# Nanobody mutations at the surface of a Microbulbifer TfoX/Sxy family protein

Target, a TfoX/Sxy family protein from Microbulbifer: MSSEEELLSRVRKAFSQVPNVTERRMFGSMGFLVNGNLCIGCRPERIMCRIDPELHDKAIAQNGCRTVVMRGHEYRGWVYVDADSVRTQHSLKRWIDQALSYVESLPPKER

Starting nanobody (VHH): DVQLQASGGGSVQAGGSLRLSCVASQNPSIFYSLGWYRQVPGSQRERVALIMYDITYYAGSVEGRFTISRDNAKNSIYLQMNNLKPEDSAVYYCRAQRYGQYWGQGTQVTVSS

Backbone model:
């Protein structure tokens, strides 16, 4: 059983009743966009969540959650959450809901 | 379909208090996120206060002065606003989230110096 397919299927389920979600295939990951704004990026080993930047410090205090760092730059409001930290659907949904809370409040990017 | 009705806005002098109310058509306990936002013309809506999975957050500009709460028996969400300042003047909106987001209509708060 592929760990990417297992986690990806679970992320899809968590979005199944959320309106205005589209998927965008990326190299090595699947993006979930809400009203055209990236909400979740999914790989077999972790999800990337776009969350309220003001909640960032509280988020990374939790085990298995860390700041996204790209080319030495920290991205406040963006976190990785390890797949091992969201083994239950309930724990996964709580992280996805934290991202949805922020991303749904953003202006839409598509018409 | 979820409906939210915000009320309690008005005019008040600086230092005064107001309590905003938002009546939901369903019990607020079904939502994972409940919040209050505000907007001045020409700007994006600003998050003021949020309850999400029992985590309460306030914008720095209102912390210590505003309190978000809910009364599930009355299907209501509240924003108690104390020590109001002219910069708090805005249209205030309540929001609830579950399988999407739902907004109340705005209620105007005007704080005169």
């Amino acid at each position: 059983m592929s760990s990417e397919e297992e986690l990806l299927s679970r992320v899809r389920k968590a979005f199944s009743q959320v309106p205005n979600v589209t998927e965008r295939r990326m190299f090595g990951s699947m993006g979930f966009l809400v009203n055209g704004n990236l909400c979740i990026g999914c790989r077999p080993e972790r999800i990337m969540c776009r969350i309220d930047p003001e909640l960032h410090d509280k988020a990374i205090a939790q085990n298995g959650c860390r700041t996204v760092v790209m080319r030495g730059h920290e991205y406040r409001g963006w976190v990785y959450v390890d797949a091992d930290s969201v083994r239950t659907q309930h724990s996964l949904k709580r992280w996805i809901d934290q991202a949805l809370s922020y991303v749904e409040s953003l202006p839409p990017k598509e018409r | 379909d979820v409906q939210l009705q915000a009320s309690g806005g008005g005019s008040v002098q600086a230092g005064g208090s107001l309590r905003l109310s938002c009546v939901a058509s369903q019990n607020p306990s079904i939502f994972y996120s409940l919040g209050w936002y505000r907007q001045v013309p020409g700007s994006q809506r600003e998050r003021v206060a949020l309850i999400m999975y029992d985590i309460t957050y306030y914008a720095g500009s209102v912390e210590g002065r505003f309190t978000i709460s809910r009364d599930n028996a009355k299907n209501s969400i509240y924003l108690q606003m104390n020590n109001l300042k002219p910069e708090d003047s805005a249209v205030y909106y309540c929001r609830a989230q579950r399988y999407g987001q739902y907004w109340g209509q705005g209620t105007q708060v005007t704080v005169s110096s």

Numbering is sequential along each chain, not by an antibody scheme. The site centers on a target helix carrying R94, D97, Q98, L100, S101 and E104, along with a loop around Q17 and a patch around D52, E54 and L55. All three of the nanobody's CDRs meet the helix, while CDR3 also reaches the loop, and CDR2 and the framework reach the patch.

All structures and outcomes here are computational predictions, untested by experiment.

## 1. I55V

I55V, in CDR2, is predicted to stabilize the complex and is carried forward. Neither isoleucine nor the smaller valine keeps a steady contact with the target, so the contacts do not explain the gain.

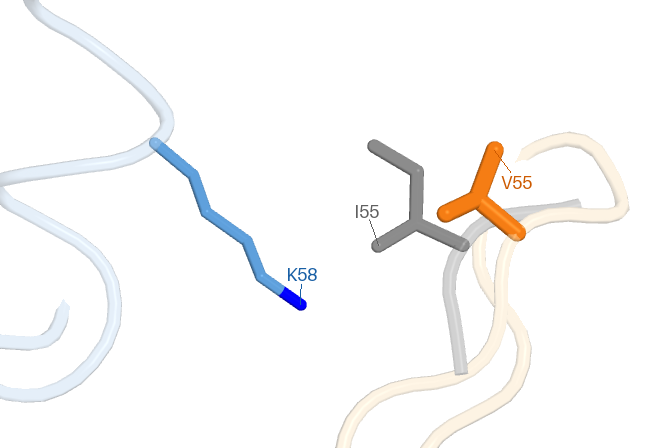
I55V near target K58, with the old side chain in gray, the new one in orange and the target residue in blue. These views use one predicted model apiece and draw its polar contacts as dashes; the discussion ignores those that don't recur across predictions.

## 2. Y32F, Y53K, Y99R

This mutant combines Y32F, Y53K and Y99R, one in each CDR, and scores far below the best design so far. Beforehand, binder Y32 rests against target D97, binder Y53 packs on target R94 and hydrogen-bonds to target D97, and binder Y99 touches target Q17. The mutant cannot be placed reliably, and no single mutation can be blamed.

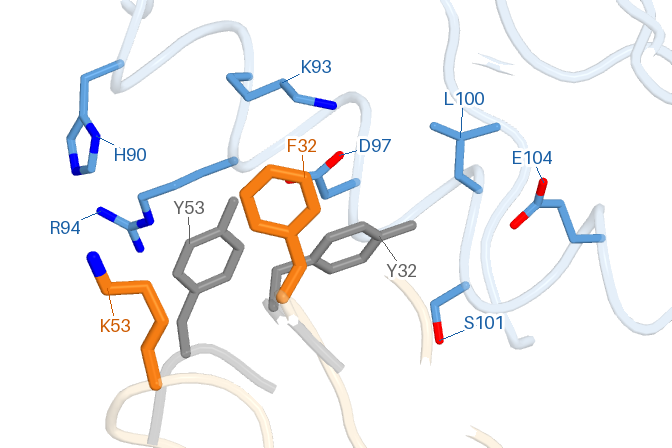
Y32F and Y53K laid onto the earlier pose, with target residues including R94 and D97.

## 3. Y99H

With Y99H alone, in CDR3, predicted affinity is much lower. Histidine keeps tyrosine's packing against target Q17 and adds a hydrogen bond to it, so the contacts leave the loss unexplained.

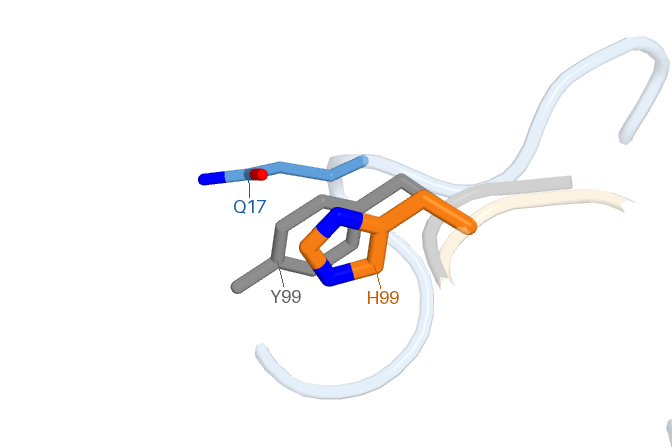
Y99H beside target Q17.

## 4. Q97I

Q97I, in CDR3, makes the modelled interaction much weaker. Glutamine hydrogen-bonds to target E104 and the backbone of target L100; nonpolar isoleucine keeps only the packing on target S101. Binder R95 also loses its hydrogen bonds to target S101, and binder Q101 its bond to the target E104 backbone. New contacts from binder Y32 and T56 apparently cannot offset these polar losses in this background.

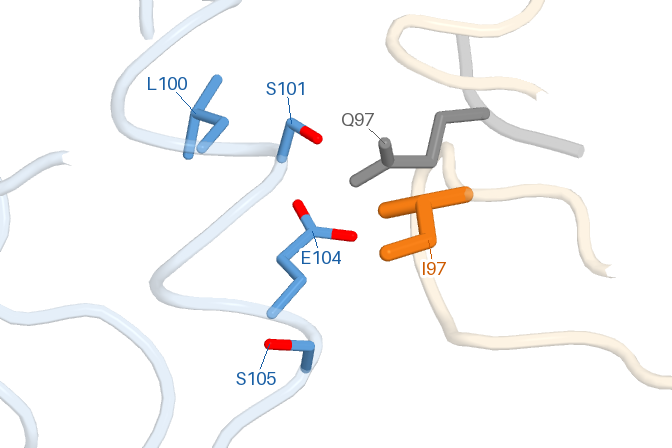
Q97I with target L100, S101, E104 and S105.

## 5. S33T, Y99S, G100D

The mutant with S33T in CDR1 and Y99S and G100D in CDR3 is expected to be a far weaker binder. Originally, binder S33 grazes target S101, binder Y99 lies against target Q17, and binder G100 brushes target P19 and E104. No dependable pose emerges afterwards. Aspartate might repel target E104, but its effect is not isolated.

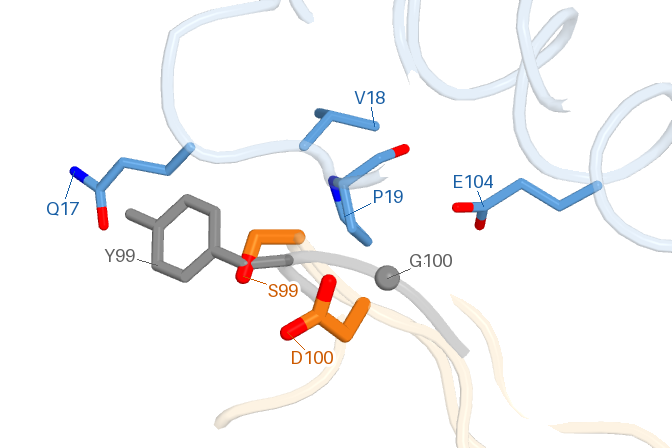
Y99S and G100D overlaid on the earlier pose, with target Q17, V18, P19 and E104.

## 6. L34F, Q97I, Y99H

Together, L34F, Q97I and Y99H score above the best design so far, and all three are kept alongside I55V. Binder I97 now lies along target S101, E104 and S105. Binder H99 covers target Q17, V18 and P19, hydrogen-bonds to the Q17 backbone, and uses its own backbone to bond to target E104. Binder Y32 spreads onto target L100, S101 and E104.

The hydrogen bonds lost in mutant 4 are lost again, but broader packing plausibly compensates. Q97I and Y99H each did badly alone, so their effects depend on context. Binder position 34, in CDR1, has no steady target contact before or after; phenylalanine may help position the loops, though no mutant isolates it.

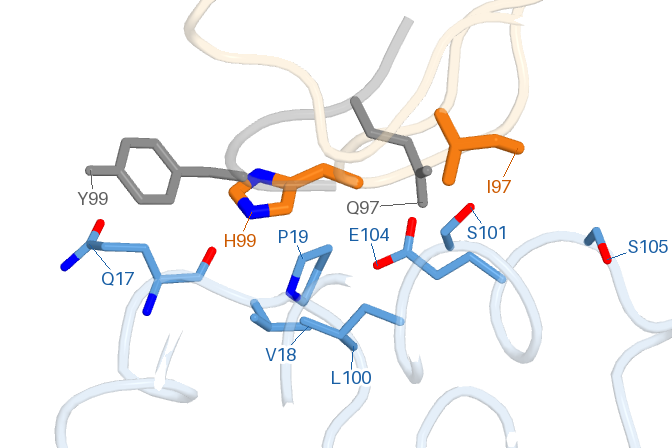
Q97I and Y99H with target residues including Q17, P19, S101 and E104.

## 7. H99Y

The reversion H99Y is predicted to destabilize the complex, so histidine stays. Tyrosine makes the same contacts with target Q17, V18, P19 and E104, so these do not explain the difference. The preference is the reverse of that in mutant 3, suggesting that it depends on binder positions 34, 97 or both.

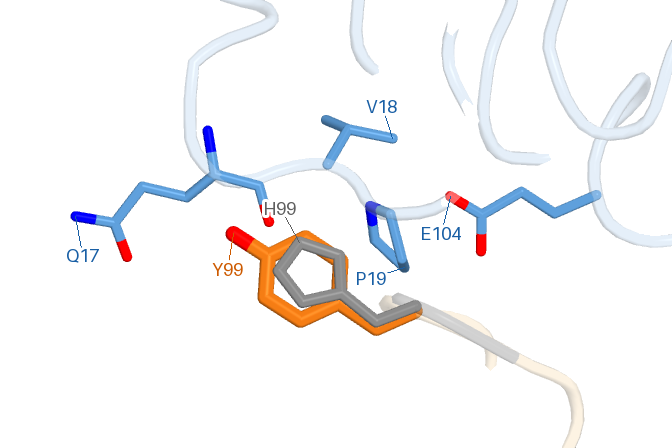
H99Y with target Q17, V18, P19 and E104.

## 8. Y32L

Predicted affinity is far lower with Y32L, in CDR1. Tyrosine spans target D97, L100, S101 and E104, whereas leucine reaches only D97 and L100. Binder H99 also loses its packing on target Q17 and V18. The long, flat tyrosine seems to cover successive helical turns in a way that branched leucine cannot.

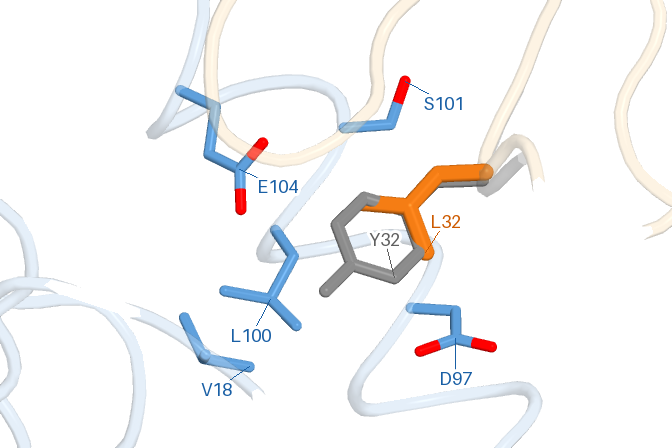
Y32L with target V18, D97, L100, S101 and E104.

## 9. Y32N, S33R, L50V

Combining Y32N and S33R with L50V in CDR2 makes the modelled interaction far weaker. In the best design so far, binder Y32 covers the helix, binder S33 hydrogen-bonds to target S101, and binder L50 only skims target L55. The mutant's placement is uncertain. Losing the ring and crowding the helix with arginine are both possible causes.

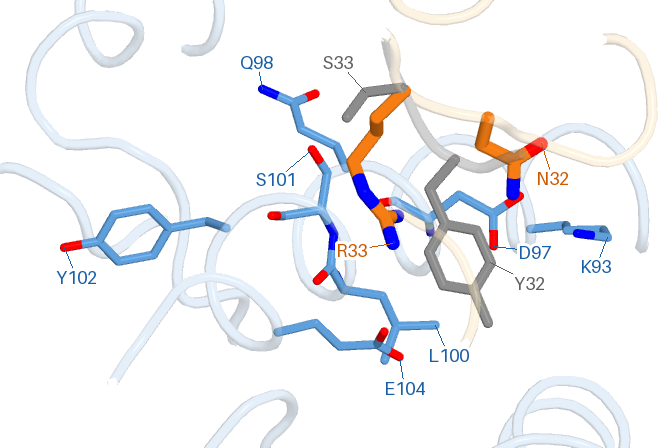
Y32N and S33R superimposed on the earlier pose, with target residues including D97, S101 and E104.

## 10. Y32W, Y57F, H99N

The mutant carrying Y32W, Y57F and H99N scores far below the best design so far. It alters binder Y32 on the helix, binder Y57 against target L55 and K58, and binder H99 on the target loop. Although the first two mutations preserve an aromatic ring, there is no reliable pose, and the individual effects cannot be separated.

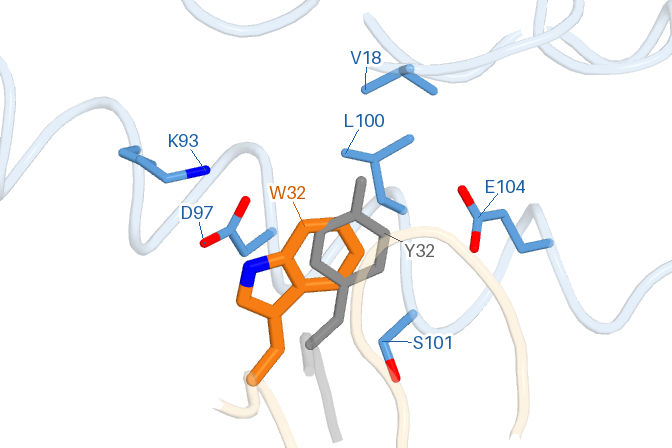
Y32W with target residues including D97, L100, S101 and E104.

## 11. Y32S, S33G, Y53S

Y32S, S33G and Y53S together are predicted to destabilize the complex greatly. They remove the binder rings that cover the target helix from R94 to E104, plus the hydroxyl that bonds to target S101. The mutant finds no convincing position, probably because these small residues offer too little surface.

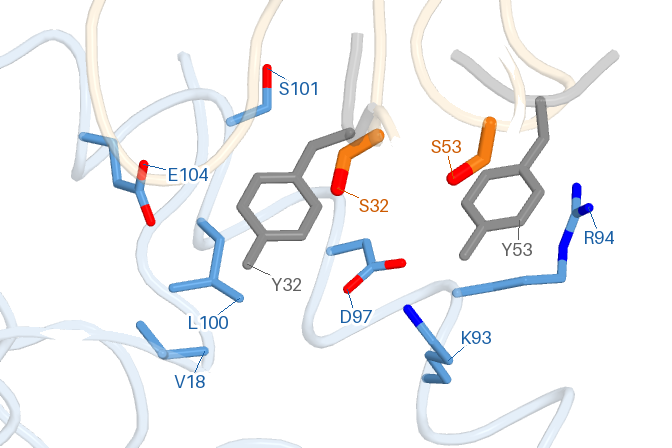
Y32S and Y53S laid onto the earlier pose, with target residues including R94, D97 and L100.

## 12. S33F

S33F alone is expected to give a much weaker binder. Phenylalanine packs against target S101 but cannot replace serine's hydrogen bond to it. Binder Y32 loses contact with target E104, while binder L50 gains packing on target L55. The ring may be too bulky here, shifting the nanobody on the helix.

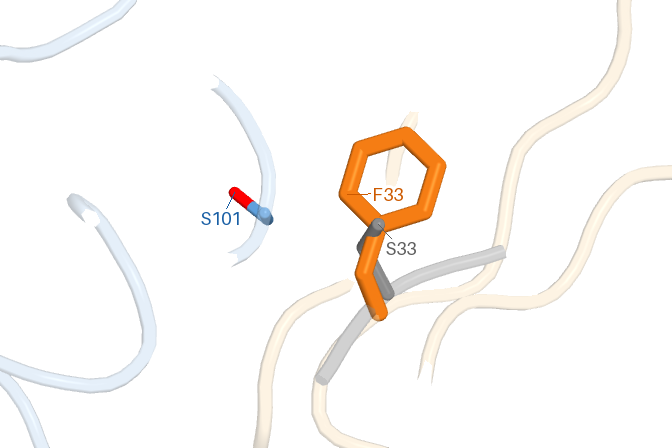
S33F beside target S101.

## 13. Y32F, I97F, G100R

With Y32F, I97F and G100R, predicted affinity is much lower. Before the change, binder Y32 and I97 both pack on target S101 and E104, and the backbone of binder G100 bonds to target E104. The new contacts cannot be assigned with confidence. Added bulk in CDR3 or the loss of glycine's flexibility could be responsible, as could the missing tyrosine hydroxyl.

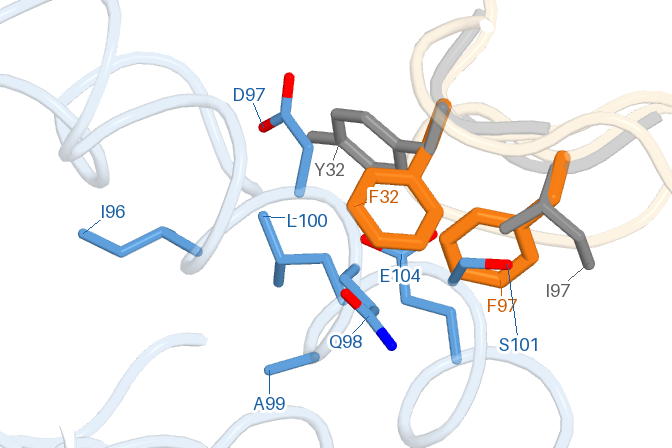
Y32F and I97F overlaid on the earlier pose, with target residues including D97, L100, S101 and E104.

## 14. Y57W

Y57W, in CDR2, makes the modelled interaction stronger and is carried forward. Tyrosine packs against target L55 and K58, while tryptophan lies against target E54 and L55. Its larger ring may better cover the leucine and the nonpolar stem of the glutamate. Elsewhere, binder Q101 gains a hydrogen bond to the backbone of target S105.

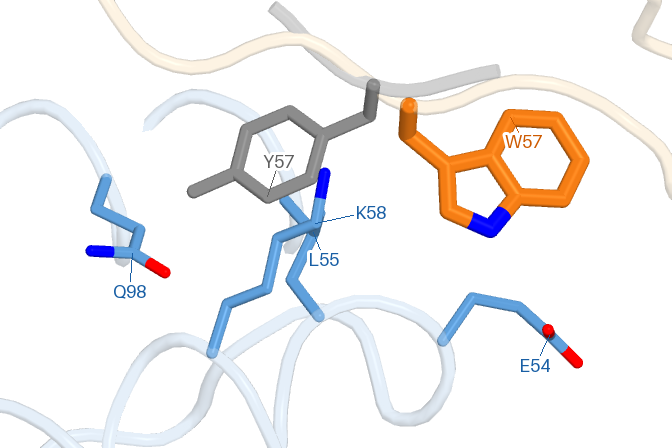
Y57W with target E54, L55, K58 and Q98.

## 15. I30D

I30D, in CDR1, leaves predicted affinity about the same and is not kept. Neither residue makes a lasting target contact, which probably explains why a swap from hydrophobic to charged matters so little.

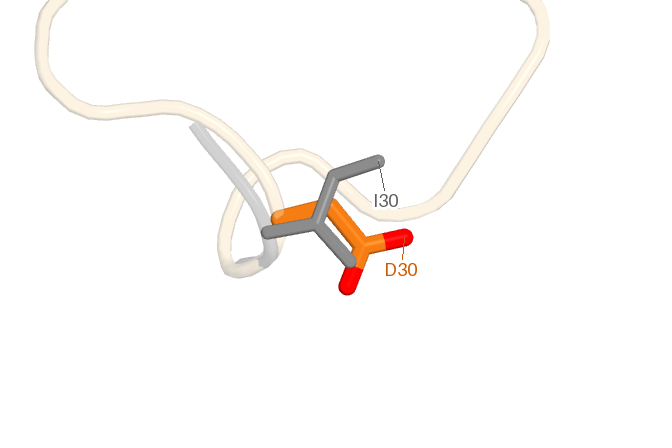
I30D, with no target residue close enough to draw.

## 16. Y32D

Y32D scores far below the best design so far. Tyrosine's packing on target D97, L100, S101 and E104 gives way to an uncertain pose. Losing the ring is a likely cause, as with Y32L, and a negative charge near target D97 and E104 may add repulsion.

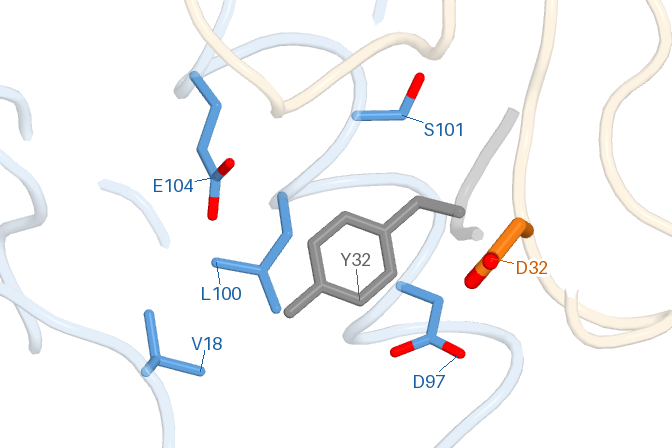
Y32D superimposed on the earlier pose, with target V18, D97, L100, S101 and E104.

## The resulting design

The best design overall is mutant 14, carrying L34F, I55V, Y57W, Q97I and Y99H. It is expected to be a far stronger binder than the starting nanobody, and its interface is predicted with confidence.

Final sequence: DVQLQASGGGSVQAGGSLRLSCVASQNPSIFYSFGWYRQVPGSQRERVALIMYDVTWYAGSVEGRFTISRDNAKNSIYLQMNNLKPEDSAVYYCRAIRHGQYWGQGTQVTVSS

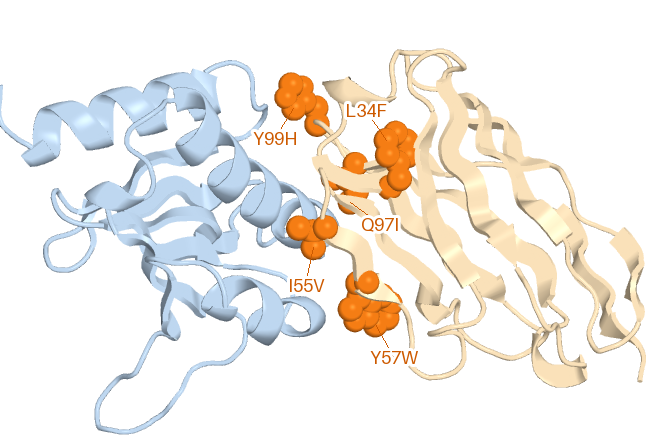
The final complex, with the target in pale blue, the binder in pale orange and side chains that differ from the start as orange spheres.

## What this target wants from a binder

On the central target helix, the predictions favor broad packing supported by hydrogen bonds: tyrosine at binder position 32, spanning target D97 to E104, and a small, polar serine at 33, bonding to target S101. Binder Y53 meets target R94 and D97, and binder D54 and R47 form salt bridges with target R94 and D52 respectively, though none of these three is tested alone.

At the edges, the predictions favor tryptophan at binder 57, against target E54 and L55, and histidine at binder 99, against the target's Q17 to P19 loop. Binder H99 and the hydrophobic I97 are favored as a set with F34, although each is unfavorable when introduced alone. Valine is preferred to isoleucine at binder 55, without an evident contact.

The predictions argue against leucine or aspartate at binder 32 and a bulky ring at 33. Every combination replacing binder Y32 or G100 also fares poorly, so both are best preserved.